The target is a phage regulatory CII family protein from Desulfovibrio, possibly a single domain of it. The site is a mostly helical surface with adjoining loops, and the binder is an 83-residue helical miniprotein. Every structure and outcome here is computed, and none rests on a binding measurement.

Target sequence: MKGEIIRQAQQAVLEGGKPAREVAEAIGKPYSTLLRELNPFDAQAKLGAETLLEIMRVTDNVDPLRTMAKALGFELVGVCLHARAARSRRSRLDEERDRAAESV

Starting binder sequence: MKEEVVEKVVEILRRLYREGKLNGSNYGEVRKEIRRELKGEISEDLLMVLLLYFAMEFDPEEDSEEELDEALDRAVDRFLAAQ

The predicted pose of the binder on its target:
Amino acid sequence: MKGEIIRQAQQAVLEGGKPAREVAEAIGKPYSTLLRELNPFDAQAKLGAETLLEIMRVTDNVDPLRTMAKALGFELVGVCLHARAARSRRSRLDEERDRAAESV
Amino acid sequence: MKEEVVEKVVEILRRLYREGKLNGSNYGEVRKEIRRELKGEISEDLLMVLLLYFAMEFDPEEDSEEELDEALDRAVDRFLAAQ
């Protein structure tokens, strides 16, 4: 648990399929500064909450946020794509029919 | 002893670059390959830090092979100094 947030941020930046330099550019932060903030051996550079948010936004990877939510007893629900597939197909008429049939 | 493991990582990075298997967006695959070849001699956390120092010194997309050896030397120096 400790260090998991920073590890997930490292992975989002270095392993996310977008060049890490492009991530830094999209955030508006110098590349070397971003890498220093991701480096736990650098005592002077700390990863700020706003930078972490921008990392998640630019990389489309919310694993750090999901980890924080789980640690606090919450779950994430995606809102920008919630119309796609998650809701309607599981709640079929078959479920209603099955419940009615079982009450006999 | 740690220096010997770091030198092995350096050799793997050099080889992966020459084979065209190192770019700025596949460090996950690179990390897994290094761990596999070293059979766990270096921890995941230490390897990621070494790769961060390497990424600060060398961009596989923009830098040339001629810059690779010097970049590896600088990355190793920073890594060892930070421990």

The site has a nonpolar middle made of target L14, L35 and L38, with R7, Q10, E15, R21 and Y31 around it and a loop carrying N39, P40 and F41 to one side. The binder presents mainly helix 3, with additions from helices 2 and 4. Each step makes two binder mutations and is compared with the baseline, the best design so far.

## Step 1: V49→H and L52→Y

Both positions lie in helix 3. V49 rests on target P40 and F41, and L52 sits among target Q10, L14, L38 and N39. The pair is predicted to weaken binding greatly. No reliable pose emerges, so there are no new contacts to read. Larger, more polar rings may fit poorly where compact aliphatic groups lay, though either mutation could be responsible.

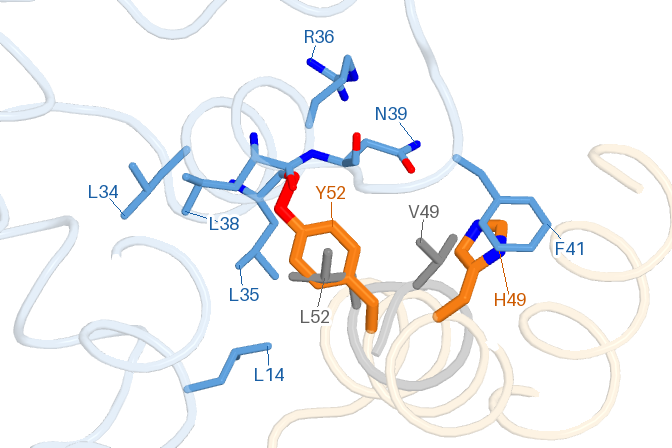
L52→Y and V49→H near target L14, L38, N39 and F41, with old side chains in gray, new ones in orange and target residues in blue. Throughout, dashed lines are the polar contacts of just the one model drawn; the discussion ignores those that don't recur across predictions.

## Step 2: M48→L and L52→T

M48, a turn before L52 in helix 3, lies against target Q10 and E15, while L52 reaches target L14 and its neighbors. The predicted effect is strongly negative, and the binder again cannot be placed with confidence. Both replacements are shorter, and threonine is also polar and less suited to a helix. Together they may leave the middle of the site underfilled.

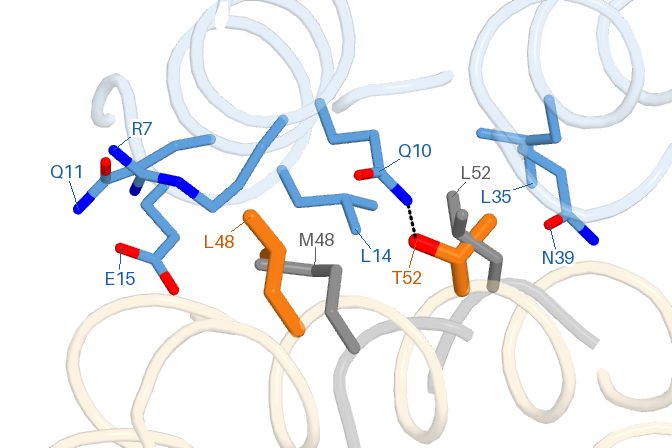
M48→L and L52→T with target Q10, L14, E15, L35 and N39.

## Step 3: K8→E and G28→K

K8 in helix 1 has no consistent contact with the target, and G28 in helix 2 only grazes target L14 and E15. This variant is a better predicted binder, and both mutations enter the baseline.

K28 now lies against target E15, while E8 stays out of contact. A backbone hydrogen bond from binder G24 to target A20 disappears. Lysine plausibly helps by adding surface and positive charge beside a glutamate, and it favors a helix more than glycine does. An indirect contribution from E8 cannot be excluded.

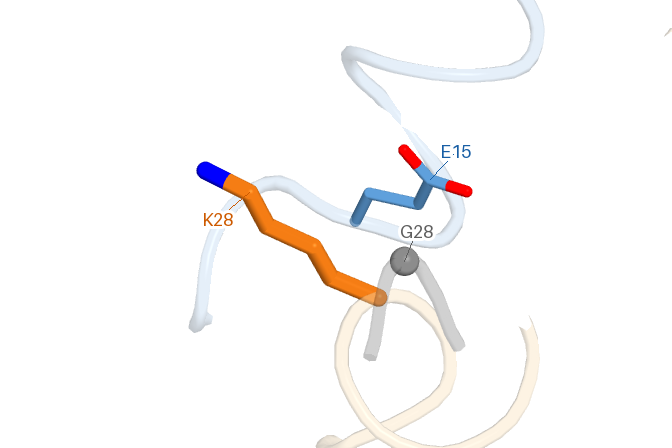
G28→K beside target E15.

## Step 4: D45→R and A55→D

In helix 3, D45 forms a salt bridge with target R7, and A55 hydrogen bonds through its backbone to target Y31. These mutations are predicted to be highly deleterious, leaving no dependable pose. Arginine would put like charge beside target R7, and aspartate would bring a carboxylate close to the nonpolar patch. Either could account for the result.

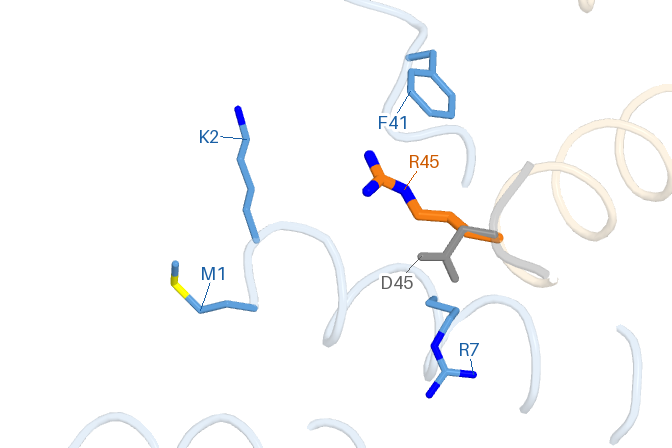
D45→R with target M1, K2, R7 and F41.

## Step 5: A55→V and F79→L

A55 has its backbone bond to target Y31, and F79 in helix 4 leans on target F41. The result is a much poorer predicted binder. V55 reaches target L14, but L79 has no lasting contact. Binder L46 also loses target F41, and binder M48 loses target E15. Thinner coverage of F41 is one possible cause, and a β-branched valine in the main binding helix is another.

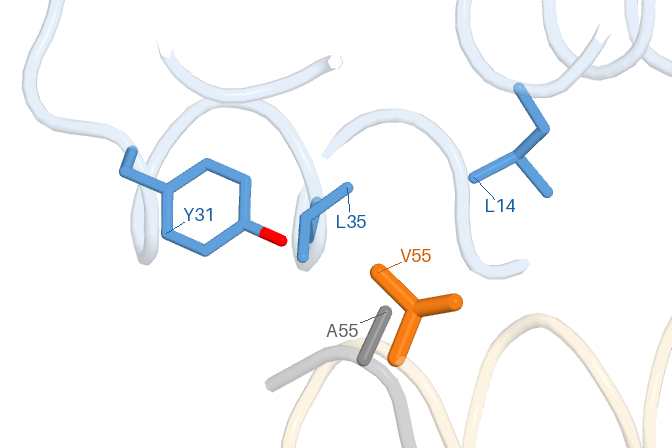
A55→V with target L14, Y31 and L35.

## Step 6: Y27→L and Y53→R

Y27 in helix 2 covers target L14. Y53 in helix 3 lies against target N39 and hydrogen bonds to it. Binding is predicted to weaken sharply, and the binder adopts another pose.

L27 now meets target N39, F41 and D42, with a backbone hydrogen bond to F41. R53 contacts target L14, bonds to its backbone and forms a salt bridge with target E15. The two positions have roughly traded sides of the site, which suggests that one or both tyrosines help set the orientation.

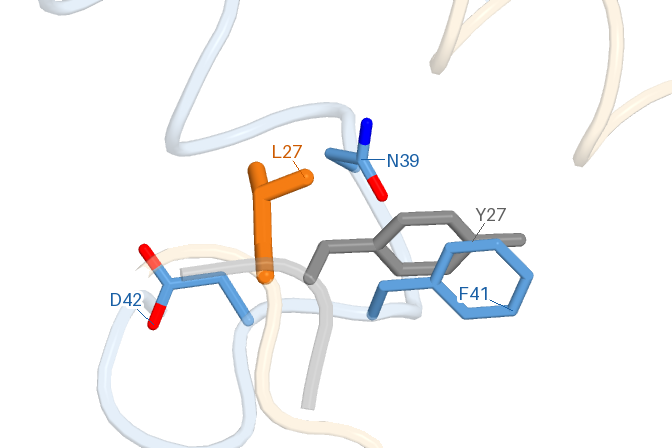
Y27→L with target N39, F41 and D42, the old binder superimposed on the new pose.

## Step 7: V49→L and A55→N

V49 sits on target P40 and F41, and the backbone of A55 bonds to target Y31. The predicted effect is negative. L49 contacts target N39 instead, and N55 lies on target L14.

Other contacts shift too. Binder L51, Y53 and M56 pick up target L14, L35 and Y31, respectively, while binder S25 loses target P19, binder L52 loses target L38, and the salt bridge to target R7 breaks. The longer leucine may displace helix 3, or the polar asparagine may sit poorly against L14.

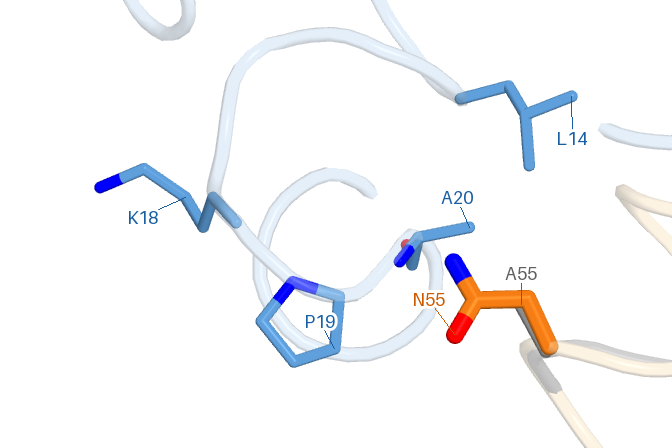
A55→N with target L14, K18, P19 and A20, the old binder overlaid on the new pose.

## Step 8: D45→E and L51→F

D45 pairs with target R7, while L51, also in helix 3, has no regular target partner. The mutations are predicted to strengthen binding, and both are carried forward.

E45 keeps the salt bridge, F51 brushes target L14, and binder M48 now packs on L14 as well. Binder R31 loses its packing against target E15, and binder A55 its bond to target Y31. Better burial of L14 may explain the gain, as may glutamate's longer reach and greater helix propensity.

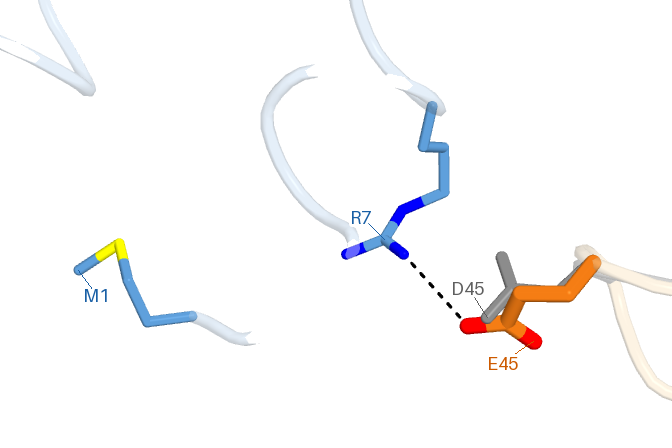
D45→E with target M1 and R7.

## Step 9: L46→Y and V49→I

These helix 3 residues share target F41, and V49 also touches target P40. A large negative effect is predicted, with no trustworthy pose. Both side chains grow, and there may be little spare room against the target loop. Even the conservative isoleucine remains suspect, although the tyrosine alone could be the cause.

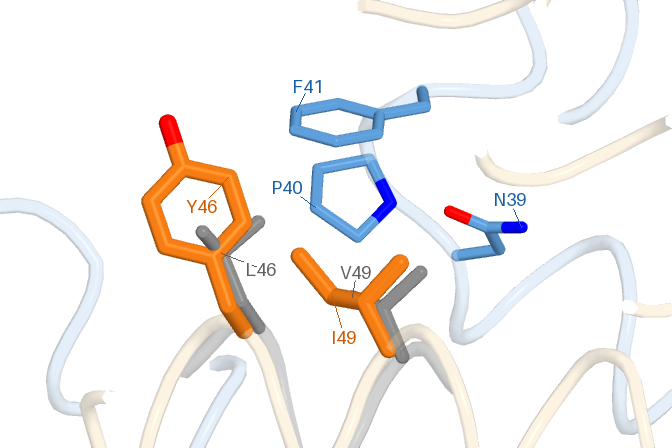
V49→I and L46→Y with target N39, P40 and F41.

## Step 10: V10→A and A55→L

Binder V10 in helix 1 makes no sustained target contact, and A55 now only skims target Y31 and L35. The pair is predicted to be beneficial and joins the baseline.

A10 stays out of contact, while L55 lightly touches target L14, Y31 and L35. Binder R31 regains its packing on target E15, though binder S25 loses target P19 and binder M48 loses target Q11. Unlike the aspartate, valine and asparagine tried at 55, leucine is both nonpolar and helix-favoring, which may suit this patch. Its contacts are light, however, and A10 could contribute through the fold.

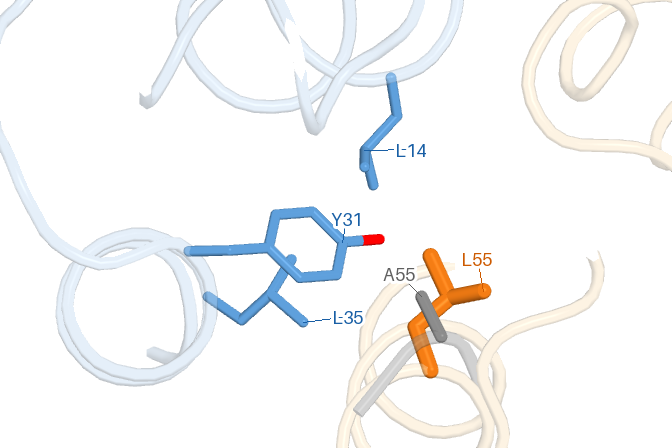
A55→L with target L14, Y31 and L35.

## Step 11: R31→Q and F79→Y

Binder R31 in helix 2 lies along target E15 and forms a salt bridge with it. F79 has only a glancing contact with target F41 by now. This design is a far poorer predicted binder.

Q31 hardly reaches target E15, and Y79 has no stable contact. Binder Y27 gains a backbone bond to target L14 and packing on E15, but binder L52 loses target L35. The missing charge pair is a likely cause, although the added hydroxyl at 79 could also disturb the binder.

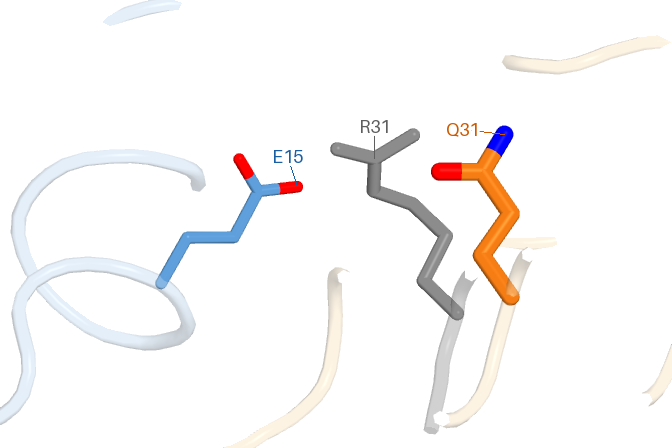
R31→Q beside target E15.

## Step 12: L46→I and D59→L

L46 contacts target F41, and D59, in the loop after helix 3, forms a salt bridge with target R21. The change is predicted to be strongly deleterious.

I46 still meets F41, and L59 lies against target R21 and Y31. Binder S25 recovers target P19, but binder L52 loses target Q10 and L35, and binder R31 its packing on target E15. Nonpolar contact with an arginine is probably a poor substitute for a charge pair, though branching at 46 may add to the cost.

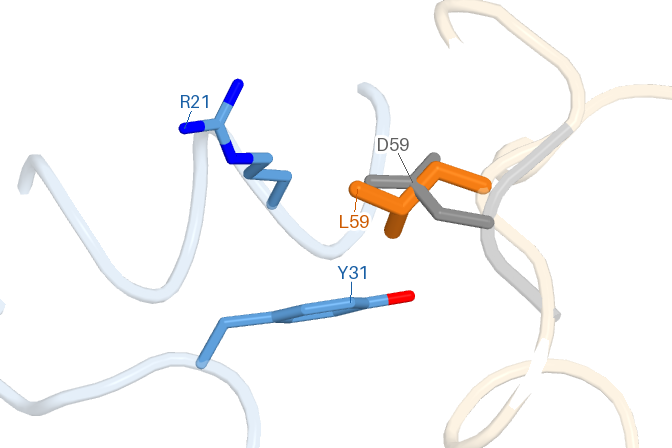
D59→L with target R21 and Y31.

## Step 13: K28→E and F51→I

K28 rests on target E15, and F51 touches target L14 lightly. The predicted effect is large and negative, and the pose changes. E28 has no settled contact, while I51 ends up on target F41, across the site. Repulsion between E28 and target E15 could disfavor the earlier orientation, as could losing the ring at 51.

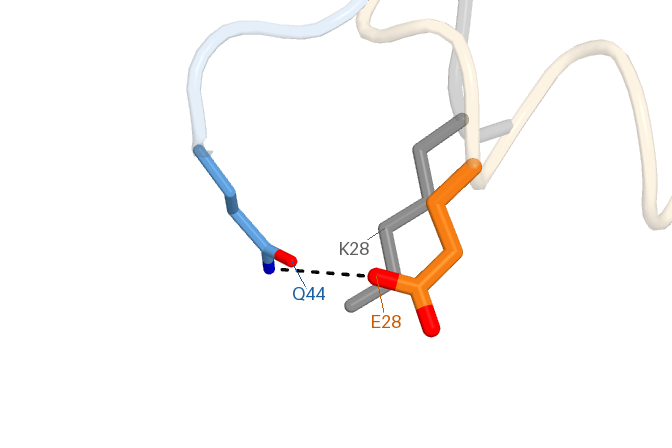
K28→E with target Q44, the old binder superimposed on the new pose.

## Step 14: L52→F and D59→Y

L52 is surrounded by target Q10, L14, L35, L38 and N39, and D59 pairs with target R21. These mutations are predicted to weaken binding substantially.

F52 keeps the same neighbors, while Y59 lies on R21 without a salt bridge. Binder Y27, E45 and M48 gain packing on target E15, R7 and Q11, respectively, while binder R31, L46 and M48 lose it on target E15, F41 and Q10. The bulkier ring at 52 may nudge the helix, and, as in step 12, the charge at 59 is gone.

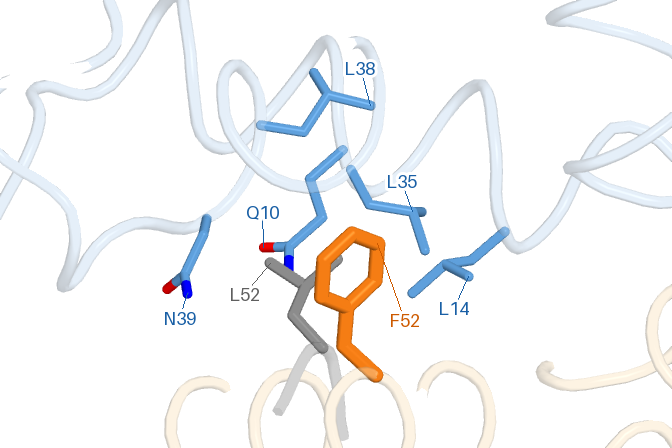
L52→F among target Q10, L14, L35, L38 and N39.

## Step 15: R31→I and M48→I

Binder R31 has its salt bridge and packing with target E15, and M48 spans target Q10, L14 and E15. The variant is a poorer predicted binder.

I31 touches E15 but cannot pair with its charge, and I48 retains only Q10. Binder L55 settles onto target L35, but binder E44 comes close to the like-charged target E15. That glutamate probably loses compensation, while the shorter side chain at 48 covers less of the site.

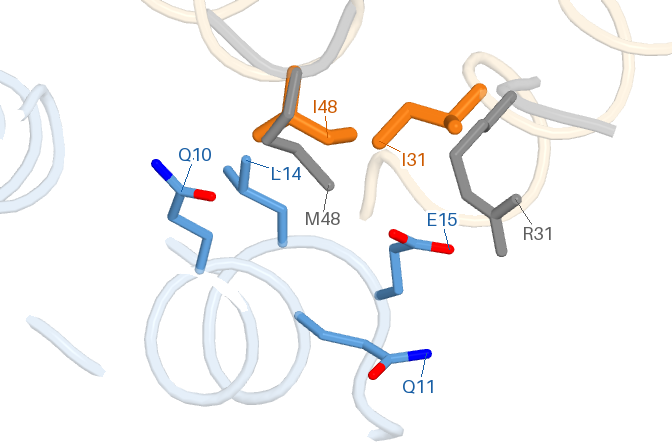
M48→I and R31→I with target Q10, Q11, L14 and E15.

## Step 16: K28→Y and L46→Q

K28 lies against target E15, and L46 against target F41. The pair is predicted to be very deleterious. The binder takes a different pose, in which neither Y28 nor Q46 keeps a target contact. Removing a positive charge on one flank and a nonpolar contact on the other may leave too little to hold the orientation.

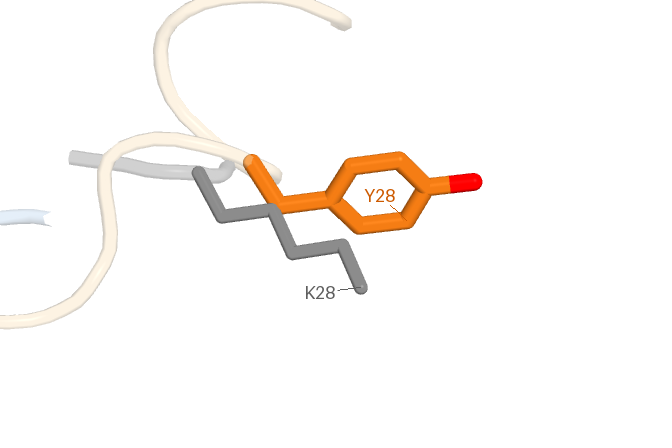
K28→Y with the old binder overlaid on the new pose and no target residue near enough to draw.

## Step 17: K28→Q and Y53→H

K28 contacts target E15, and Y53 both packs on target N39 and hydrogen bonds to it. Predicted binding weakens greatly.

Q28 still touches E15, and H53 keeps the hydrogen bond but not the packing. Binder Y27 gains target E15, while binder R31 loses its packing there and binder L52 loses target L35. The lysine's charge, the tyrosine's larger ring, or both seem to matter beyond the contacts that survive.

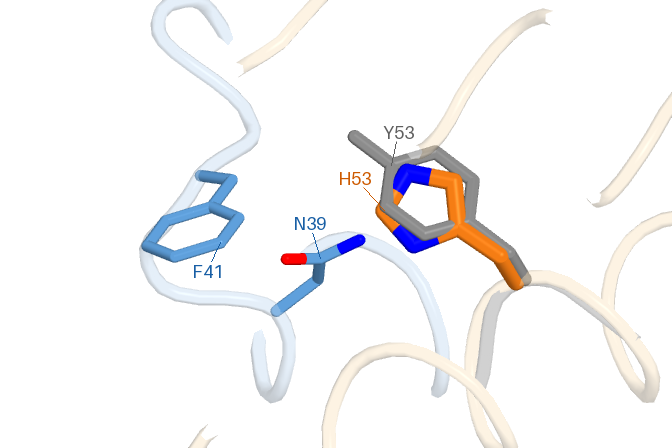
Y53→H with target N39 and F41.

## The final design and what the target wants

The best design is the baseline from step 10, carrying K8→E, V10→A, G28→K, D45→E, L51→F and A55→L. It is a far better predicted binder than the start, with a confidently modelled interface.

Final binder sequence: MKEEVVEEVAEILRRLYREGKLNGSNYKEVRKEIRRELKGEISEELLMVLFLYFLMEFDPEEDSEEELDEALDRAVDRFLAAQ

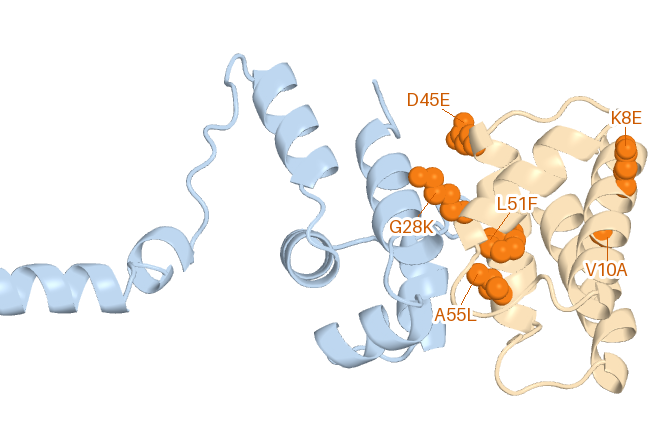
The final complex, with the target in pale blue, the binder in pale orange and side chains that differ from the start as orange spheres.

Because mutations always come in pairs, preferences at single positions are inferences. The predictions favor a closely fitted nonpolar face on helix 3. Binder L52 occupies the center, among target L14, L35 and L38. Flexible M48 spans target Q10, L14 and E15, and M56, never varied, covers target L35 and R36. Binder Y27 lies on target L14, with nonpolar F51 and L55 making light contact nearby.

At the target loop, the predictions favor leucine at binder 46 and compact valine at 49 against F41, which binder A82 also touches. Tyrosine at 53 offers target N39 both packing and a hydrogen bond. Around the edge, they favor complementary charges: binder K28 and R31 by target E15, and D59 by target R21. An acid at binder 45 suits target R7, although that salt bridge is not a firm feature of the final model.

The predictions argue against removing or reversing these charges, enlarging position 49, replacing L52 with a ring or a small polar group, shortening M48, and placing polar or β-branched residues at 55.